Nanobody variants against the THUMP domain of RNA methyltransferase K/L

The target is the THUMP domain of ribosomal RNA large subunit methyltransferase K/L from Photobacterium profundum: TAYRCCLWTRISSRIIQVLSEFTVRDDMDLYLGAAAINWTEYFSNATRIVVDFNGTNREIRNSQYGAMKVKDAIVDRFTKADLRRPNIDREQPDLRIHMRLSGEKGVLGLDM

The starting nanobody binder, numbered sequentially along its chain, is: EVQLVESGGGLVQAGGSLRLSCVASGITIEDHLMAWYRQPPGNERDWVATIYKKKKLYADSVKGRFTVSRDNAKNTLYLQMNSLEPEDTATYYCWDYYYNIWGQGTLVTVSS

The predicted pose of the binder on its target:
Amino acid sequence: TAYRCCLWTRISSRIIQVLSEFTVRDDMDLYLGAAAINWTEYFSNATRIVVDFNGTNREIRNSQYGAMKVKDAIVDRFTKADLRRPNIDREQPDLRIHMRLSGEKGVLGLDM
Amino acid sequence: EVQLVESGGGLVQAGGSLRLSCVASGITIEDHLMAWYRQPPGNERDWVATIYKKKKLYADSVKGRFTVSRDNAKNTLYLQMNSLEPEDTATYYCWDYYYNIWGQGTLVTVSS
């Protein structure tokens, strides 16, 4: 069963663990959607992360800005837990956080 | 001293409605970023809805059926659940972002 799942996913070229799907009408929606996830349950502050934000919409017209909003929510979660923030590493990340925006539909997950 | 206590869960037939309450004590929740989560039997905890000030955000799976709201006078967060489906069966938890505290959960069972 696990072997069949891996084979199917390899044909699709990416493995994404979807954490949540929500409506994104503005930048506050991005922050709130990302902040709803308890990130410290998925990785530690020793994990090098990057936020990979794909897509734009009417209100989120800059994907790099969108990525920054998601990153802020992640960092804030670690800070509120009195933990050092995880390092951002675009070249050699341990974990890629994936955010896809298609119109107002946002899909947030982990790219393993 | 600081607590969130959920209530209002129970057994309901598909198509029915329930209103969950989350009463806060030891803190004032006015304008707090708060959320509802659910954990279906044998599965991971999933995000359901978030409220921050007047802004409300919903998981796609419950949008249009569930409504989150807050009564500041009663220091209580609500989740109105309509058009319930068997897939909504789960233990529902409320969560306060600023204090990073959870309630004990209230079980909702939706029968076909």

All structures and binding outcomes here are computed predictions, and none has been checked by experiment.

1. Q: Rate K55→L + L57→N for its predicted effect on binding. A: Very harmful, most likely, so the starting design remains the parent sequence, the best so far. In the binder's CDR2, K55 forms salt bridges with target D26 and D29, while L57 rests against target F22, D29 and L32. The variant has no reliable placement on the target. Losing either the positive charge or the nonpolar contact could be responsible.

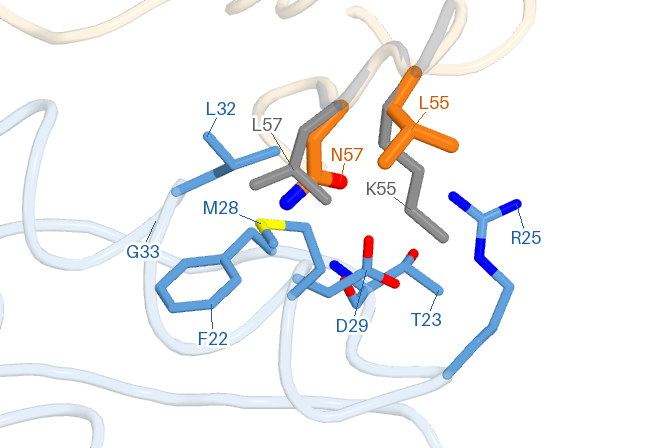
K55→L + L57→N is overlaid on the parent's pose near target F22, D29 and L32, with old side chains gray, new ones orange and target residues blue. Dashes in these pictures mark polar contacts in a single prediction; the text goes by what most predictions agree on, which may be fewer bonds.

2. Q: True or false: relative to the parent sequence, K55→T is predicted to favor binding. A: False; it is predicted to disfavor binding strongly. Threonine is short and uncharged, so it cannot reproduce the lysine's salt bridges to target D26 and D29, and the binder's position becomes uncertain. This parent seems to depend on the lysine's charge, its reach, or both.

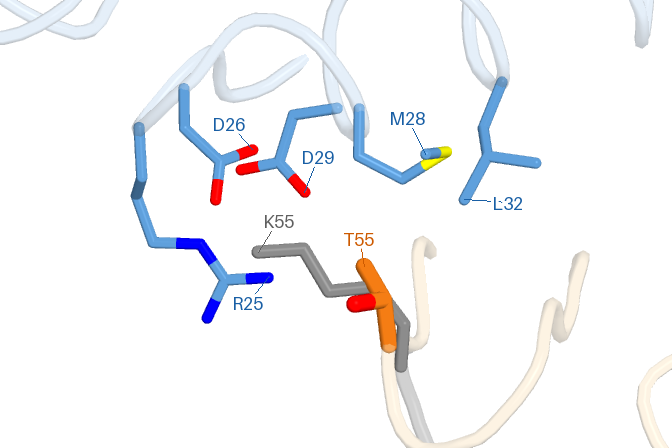
K55→T is shown with target D26, M28 and D29.

3. Q: Judge the K55→N + L57→Y variant: does predicted binding drop? A: Yes, it drops steeply. Asparagine removes the charge facing target D26 and D29, and tyrosine puts a bulky ring where leucine meets target F22 and L32. No dependable complex emerges. Since replacing binder K55 can be damaging by itself, this says little about the tyrosine.

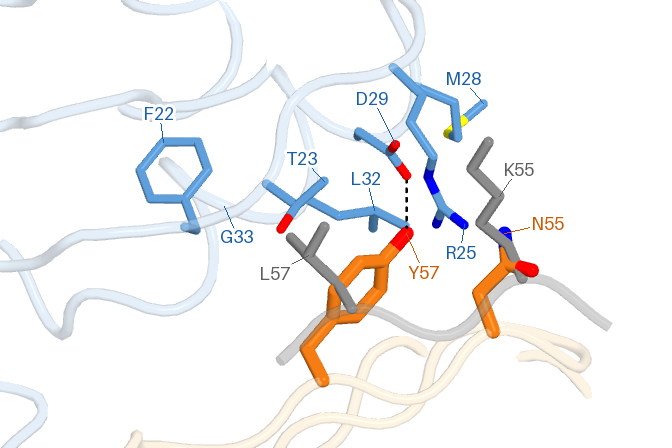
K55→N + L57→Y is shown with target F22, D29 and L32.

4. Q: Would L33→Y + L57→Y + Y97→K + Y98→H be expected to strengthen the binder's grip? A: No, the predicted grip is far weaker. In the parent, L33 of CDR1 and L57 both touch target L32, while in CDR3, Y97 lies against target K80 and Y98 only grazes it. The variant finds no settled position. Crowding around target L32 and repulsion between the new lysine and target K80 are both plausible causes.

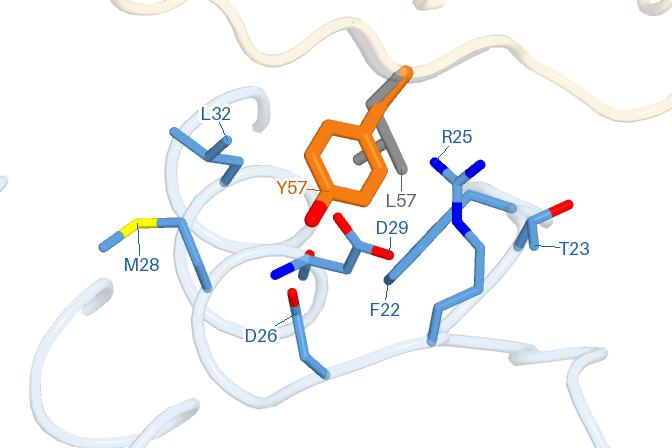
L57→Y is overlaid on the parent's pose beside target F22, D29 and L32.

5. Q: What does Y98→R + N100→Y do to predicted binding? A: It weakens binding greatly. Binder N100 donates or accepts a hydrogen bond with target R77, and binder Y98 sits at the edge of target K80. The replacements remove that amide and bring a positive charge toward an already positive helix. Either might explain why the variant cannot be placed reliably.

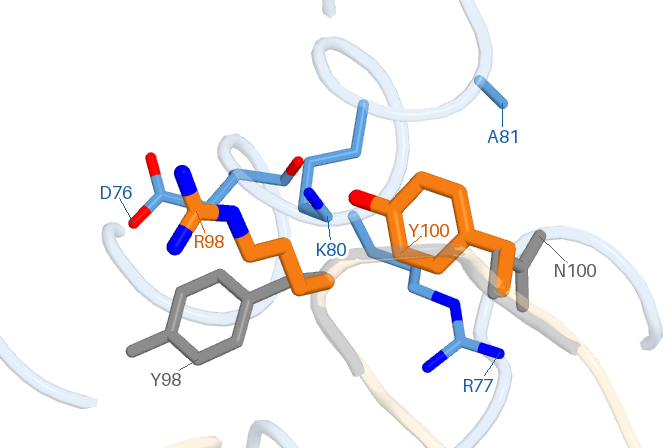
Y98→R + N100→Y is overlaid on the parent's pose near target R77 and K80.

6. Q: Rate Y52→K + K56→G + Y97→E + Y98→D for its predicted effect on binding. A: Very harmful, most likely. Binder Y52 covers target M28 and L32, K56 has no lasting contact, and the two CDR3 tyrosines lie by target K80. Acids might suit that lysine, but the variant also puts a charge on a nonpolar patch and may loosen CDR2. With no trustworthy structure, these effects cannot be separated.

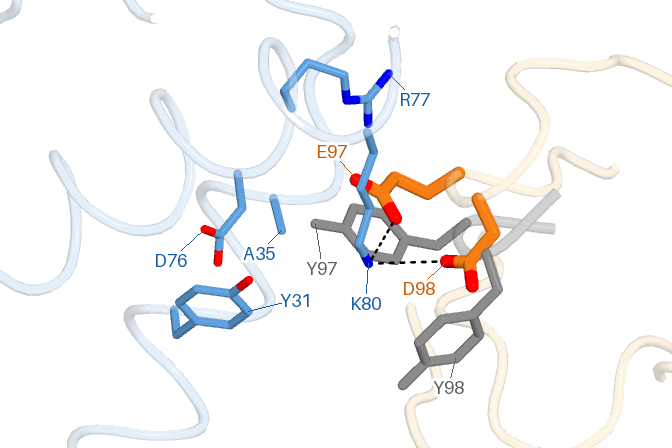
Y97→E + Y98→D is shown with target R77 and K80.

7. Q: True or false: relative to the parent sequence, L57→V + Y97→I is predicted to favor binding. A: False; predicted binding is much poorer. Both replacements are nonpolar, yet the binding arrangement becomes uncertain. Valine may be too short to fill the leucine's place among target F22, D29 and L32, or isoleucine may fit poorly where the tyrosine meets target K80.

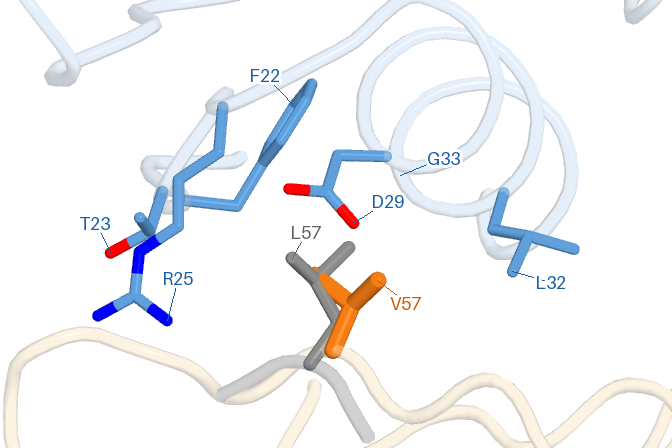
L57→V is shown with target F22, D29 and L32.

8. Q: Judge the Y98→D variant: does predicted binding drop? A: No, it climbs, and this variant becomes the parent sequence. A tyrosine that only brushes target K80 gives way to an aspartate that forms a salt bridge with it, the likely source of the gain. Nearby, binder W95 shifts from target R77 to A36 and N38, and binder Y97 gains a backbone hydrogen bond to target R77. Variant 6 also contains this aspartate, so its loss probably comes from the accompanying replacements.

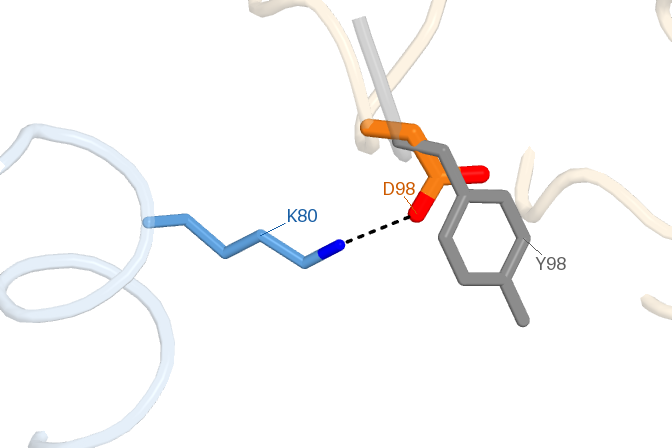
Y98→D is shown with target K80.

9. Q: Would L33→I + Y52→E + Y58→S + A59→T be expected to strengthen the binder's grip? A: No, the predicted grip weakens sharply. Binder L33 and Y52 both lean on target L32, whereas Y58 and A59 only skim the target around E21. The variant lacks a credible docked position. Glutamate beside a nonpolar leucine, on a helix that already carries target D29, is one suspect among the replacements.

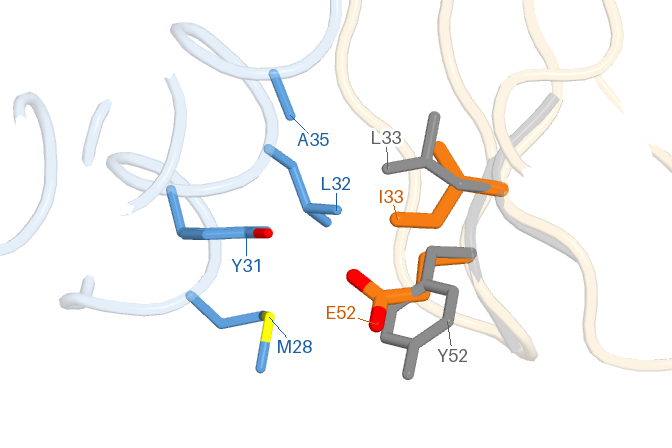
L33→I + Y52→E is overlaid on the parent's pose near target M28, Y31 and L32.

10. Q: What does L57→Y + Y97→E do to predicted binding? A: It weakens binding severely. Binder L57 fits against target F22, D29 and L32, and binder Y97 lies along target R77 and K80, with a backbone hydrogen bond to the arginine. Although glutamate complements those charges, no stable arrangement is predicted. The larger ring at binder position 57 may not fit, but neither replacement is tested alone.

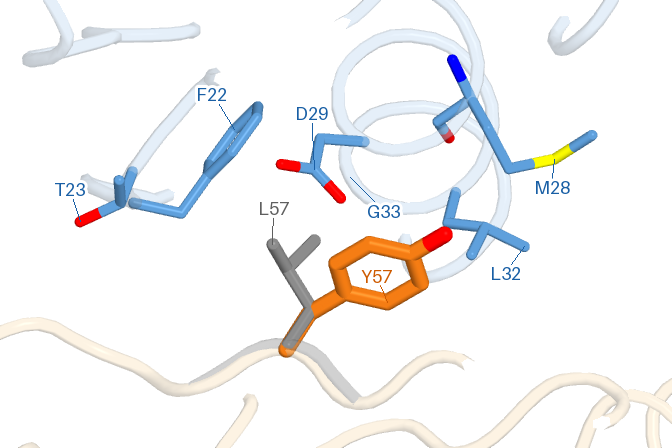
L57→Y is overlaid on the parent's pose beside target F22, D29 and L32.

11. Q: Rate E30→S + Y52→L + K55→Y + Y97→G for its predicted effect on binding. A: Highly beneficial, most likely, and all four pass into the new parent sequence. Binder L52 touches target Y31 as well as the L32 that the tyrosine reached. Y55 gives up the lysine's salt bridges and its contact with target L32, but still lies against target M28. G97 keeps the backbone hydrogen bond to target R77, while position 30 makes no lasting contact before or after.

Elsewhere, binder D98 now pairs with target R77 and forms a backbone hydrogen bond with target A81. Binder T50 takes up contact with target L32 as L33 leaves it, and binder D60 loses both a backbone bond and an unfavorable like-charge approach to target E21. The binder seems to reseat itself, perhaps helped by smaller side chains at 52 and 97, though no single replacement can be credited.

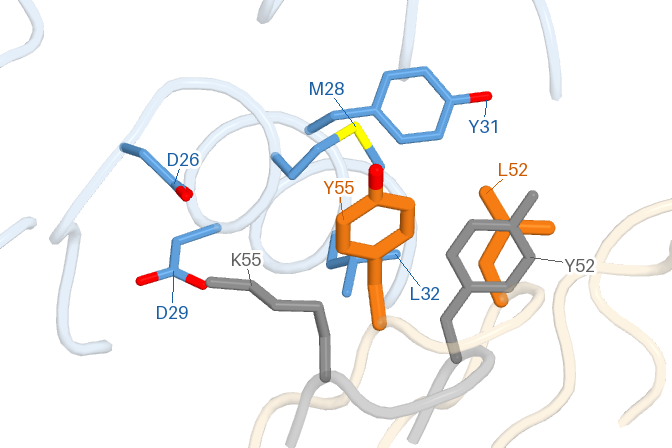
Y52→L + K55→Y is shown with target M28, Y31 and L32.

12. Q: True or false: relative to the parent sequence, W95→F is predicted to favor binding. A: False; it is predicted to disfavor binding heavily. Binder W95, in CDR3, lies against target A36 and N38, where a helix gives way to a loop. With phenylalanine, the binder has no well-defined position. An aromatic ring alone appears insufficient, and the larger indole is probably needed to fill the space.

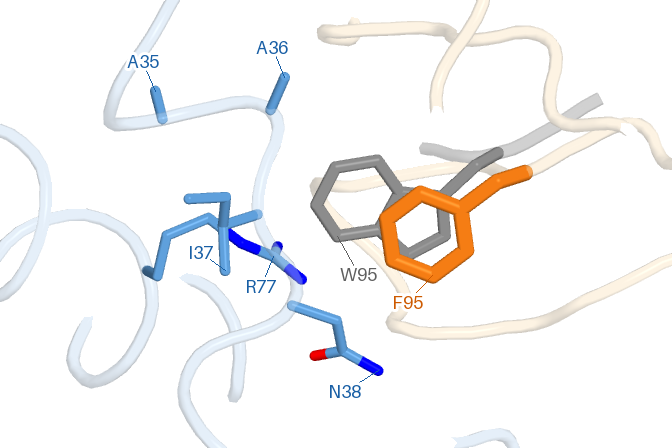
W95→F is shown with target A36, N38 and R77.

13. Q: Judge the L33→I + L52→T + W95→L + G97→P variant: does predicted binding drop? A: Yes, it drops a long way. In the parent, L33 meets target A35, L52 meets target Y31 and L32, W95 meets target A36 and N38, and the G97 backbone bonds to target R77. The variant cannot be docked with any assurance. Losing the tryptophan may be enough, given variant 12, and proline could also distort CDR3.

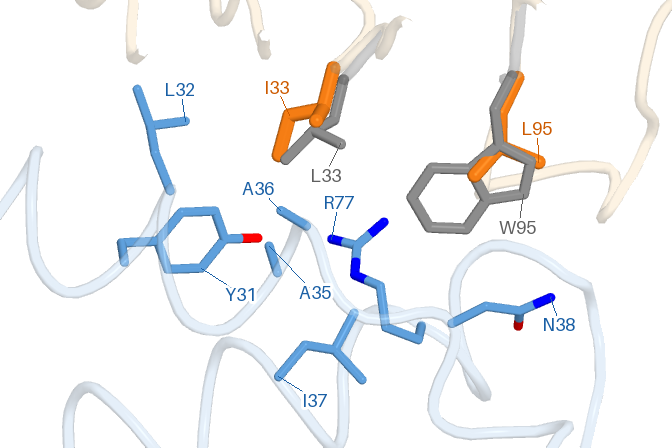
L33→I + W95→L is overlaid on the parent's pose near target A35, A36 and N38.

14. Q: Would G97→V be expected to strengthen the binder's grip? A: No, predicted binding stays roughly where it was, and the parent keeps glycine. Valine trades the backbone hydrogen bond to target R77 for nonpolar contact with that residue. Binder L33 gains target Y31 and L32, and T50 gains target A36. Meanwhile, binder W47 loses target A36, L52 loses target Y31, and D98 loses its bond to target A81. The gains and losses appear to cancel.

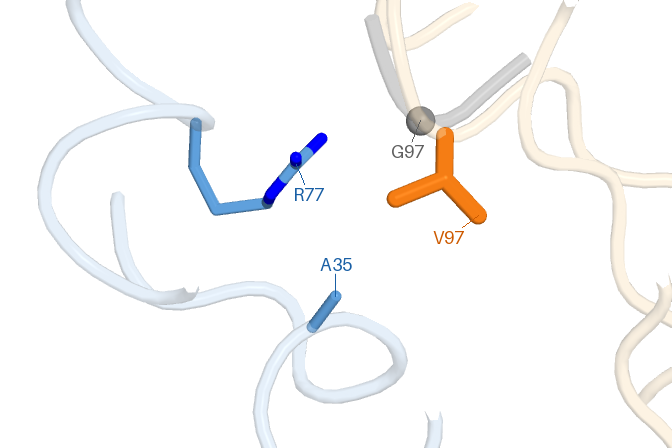
G97→V is shown with target A35 and R77.

15. Q: What does L33→F + G97→P + D98→T + N100→L do to predicted binding? A: It weakens binding markedly, leaving no convincing complex. Threonine cannot keep binder D98's salt bridge to target R77, and leucine cannot make N100's hydrogen bonds to target N38 and T40. Proline may also disturb the G97 backbone bond to target R77, and phenylalanine may crowd target A35. Any of these could contribute.

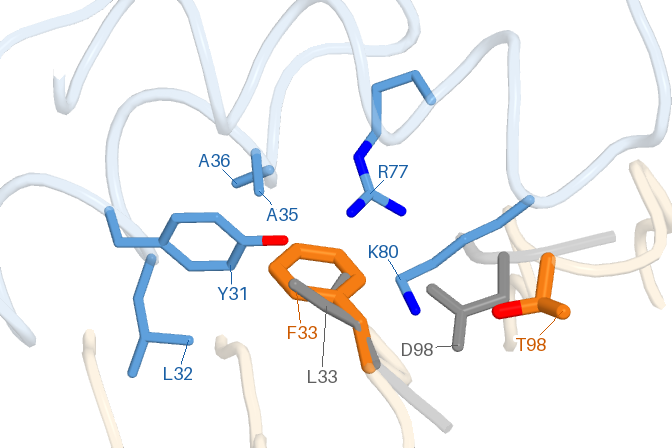
L33→F + D98→T is overlaid on the parent's pose near target A35, R77 and K80.

16. Q: Rate T50→V + K53→D for its predicted effect on binding. A: Beneficial, most likely, and the pair joins the parent sequence. In CDR2, valine swaps threonine's hydroxyl for a methyl group, keeping contact with target L32 and adding target A36. Binder W47 also gains a hydrogen bond to target S20. Position 53 has no lasting contact either way. A better nonpolar fit is the visible explanation, but the charge reversal may contribute.

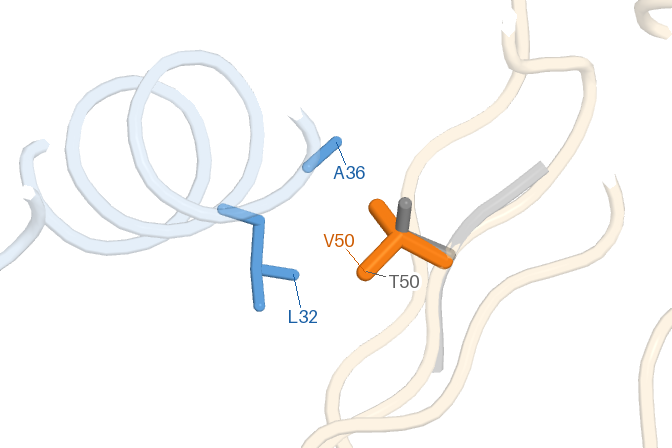
T50→V is shown with target L32 and A36.

17. Q: True or false: relative to the parent sequence, V50→I + L52→V + L57→I + G97→V is predicted to favor binding. A: False; predicted binding is far worse, with no reliable placement. Binder V50, L52 and L57 together cover target F22, D29, Y31, L32 and A36, while G97 bonds to target R77. Valine at 97 is tolerated in variant 14, so suspicion falls on CDR2, where even small changes of shape may spoil a close fit.

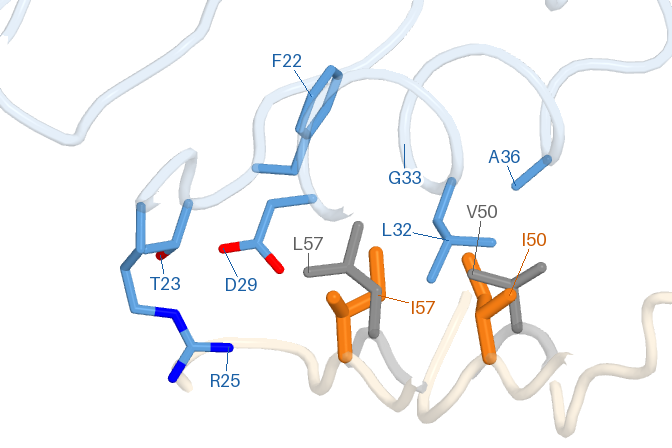
V50→I + L57→I is shown with target F22, L32 and A36.

18. Q: Judge the Y55→K variant: does predicted binding drop? A: No, it holds steady, and the parent keeps tyrosine. The restored lysine lies against target M28 just as the ring does, without regaining its earlier salt bridges. In this parent, a side chain long enough to reach the methionine seems to be sufficient.

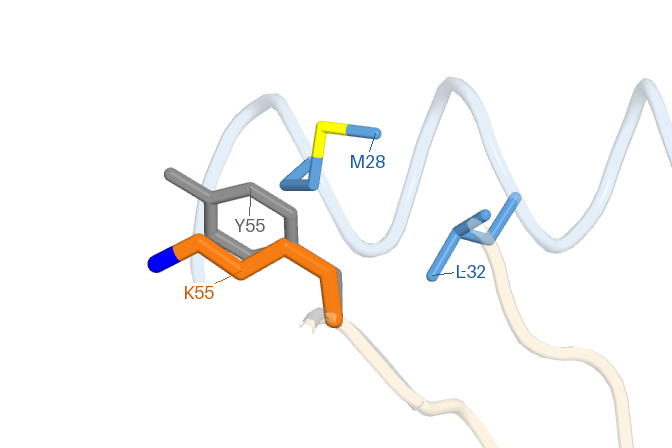
Y55→K is shown with target M28 and L32.

19. Q: Would Y55→F + K56→W be expected to strengthen the binder's grip? A: No, the predicted grip is much weaker. In the parent, Y55 rests on target M28 and K56 only brushes target D29 and L32. The variant binds in a different modelled orientation, where neither new ring keeps contact with the target. The bulky tryptophan may drive the shift, but the contacts do not establish the cause.

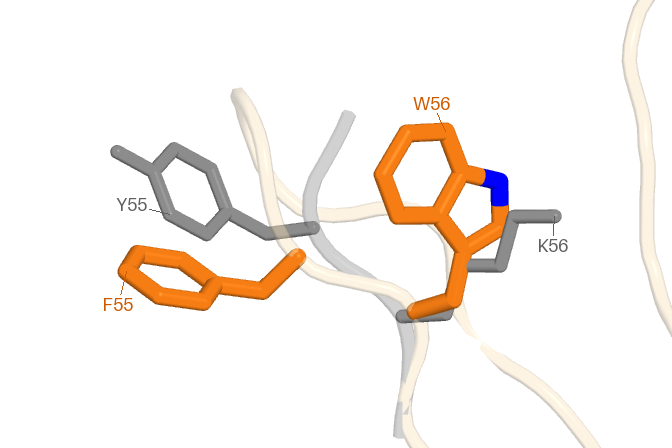
Y55→F + K56→W is shown with the parent binder overlaid on the new pose and no target residue close enough to draw.

The best design is variant 16, carrying E30→S + T50→V + Y52→L + K53→D + K55→Y + Y97→G + Y98→D. Its interface is confidently modelled, and it is predicted to bind far better than the starting design.

Its sequence is: EVQLVESGGGLVQAGGSLRLSCVASGITISDHLMAWYRQPPGNERDWVAVILDKYKLYADSVKGRFTVSRDNAKNTLYLQMNSLEPEDTATYYCWDGDYNIWGQGTLVTVSS

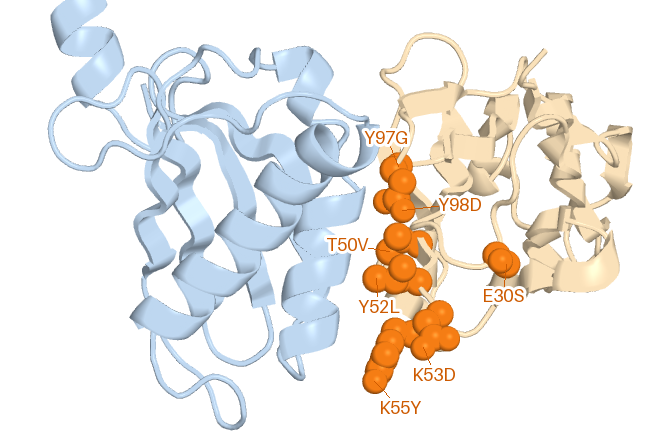
The final complex shows the target in pale blue, the binder in pale orange, and side chains that differ from the start as orange spheres.

The predictions favor closely fitted nonpolar side chains over the target helix from M28 to A36 and the neighboring F22, supplied by binder L33, V50, L52 and L57. Position 55 accepts tyrosine or lysine against target M28. In CDR3, they favor tryptophan at 95 against target A36 and N38, a small residue at 97, and aspartate at 98 facing target R77 and K80. Binder N100 adds hydrogen bonds to target N38 and T40.

The binder's framework also carries part of the modelled interface. Y37 bonds to the backbone of target A36 and N38, R45 pairs with target E41, W47 meets target S20, F22 and A36, and D60 and K63 bond to target T23. These positions are never varied, so their importance is inferred from contacts alone.

The clearest thing to avoid is shrinking binder W95. The predictions also caution against replacing L57 or L33, putting a charge at 52, or introducing tryptophan at 56 or proline at 97, although each of these is seen only alongside other replacements.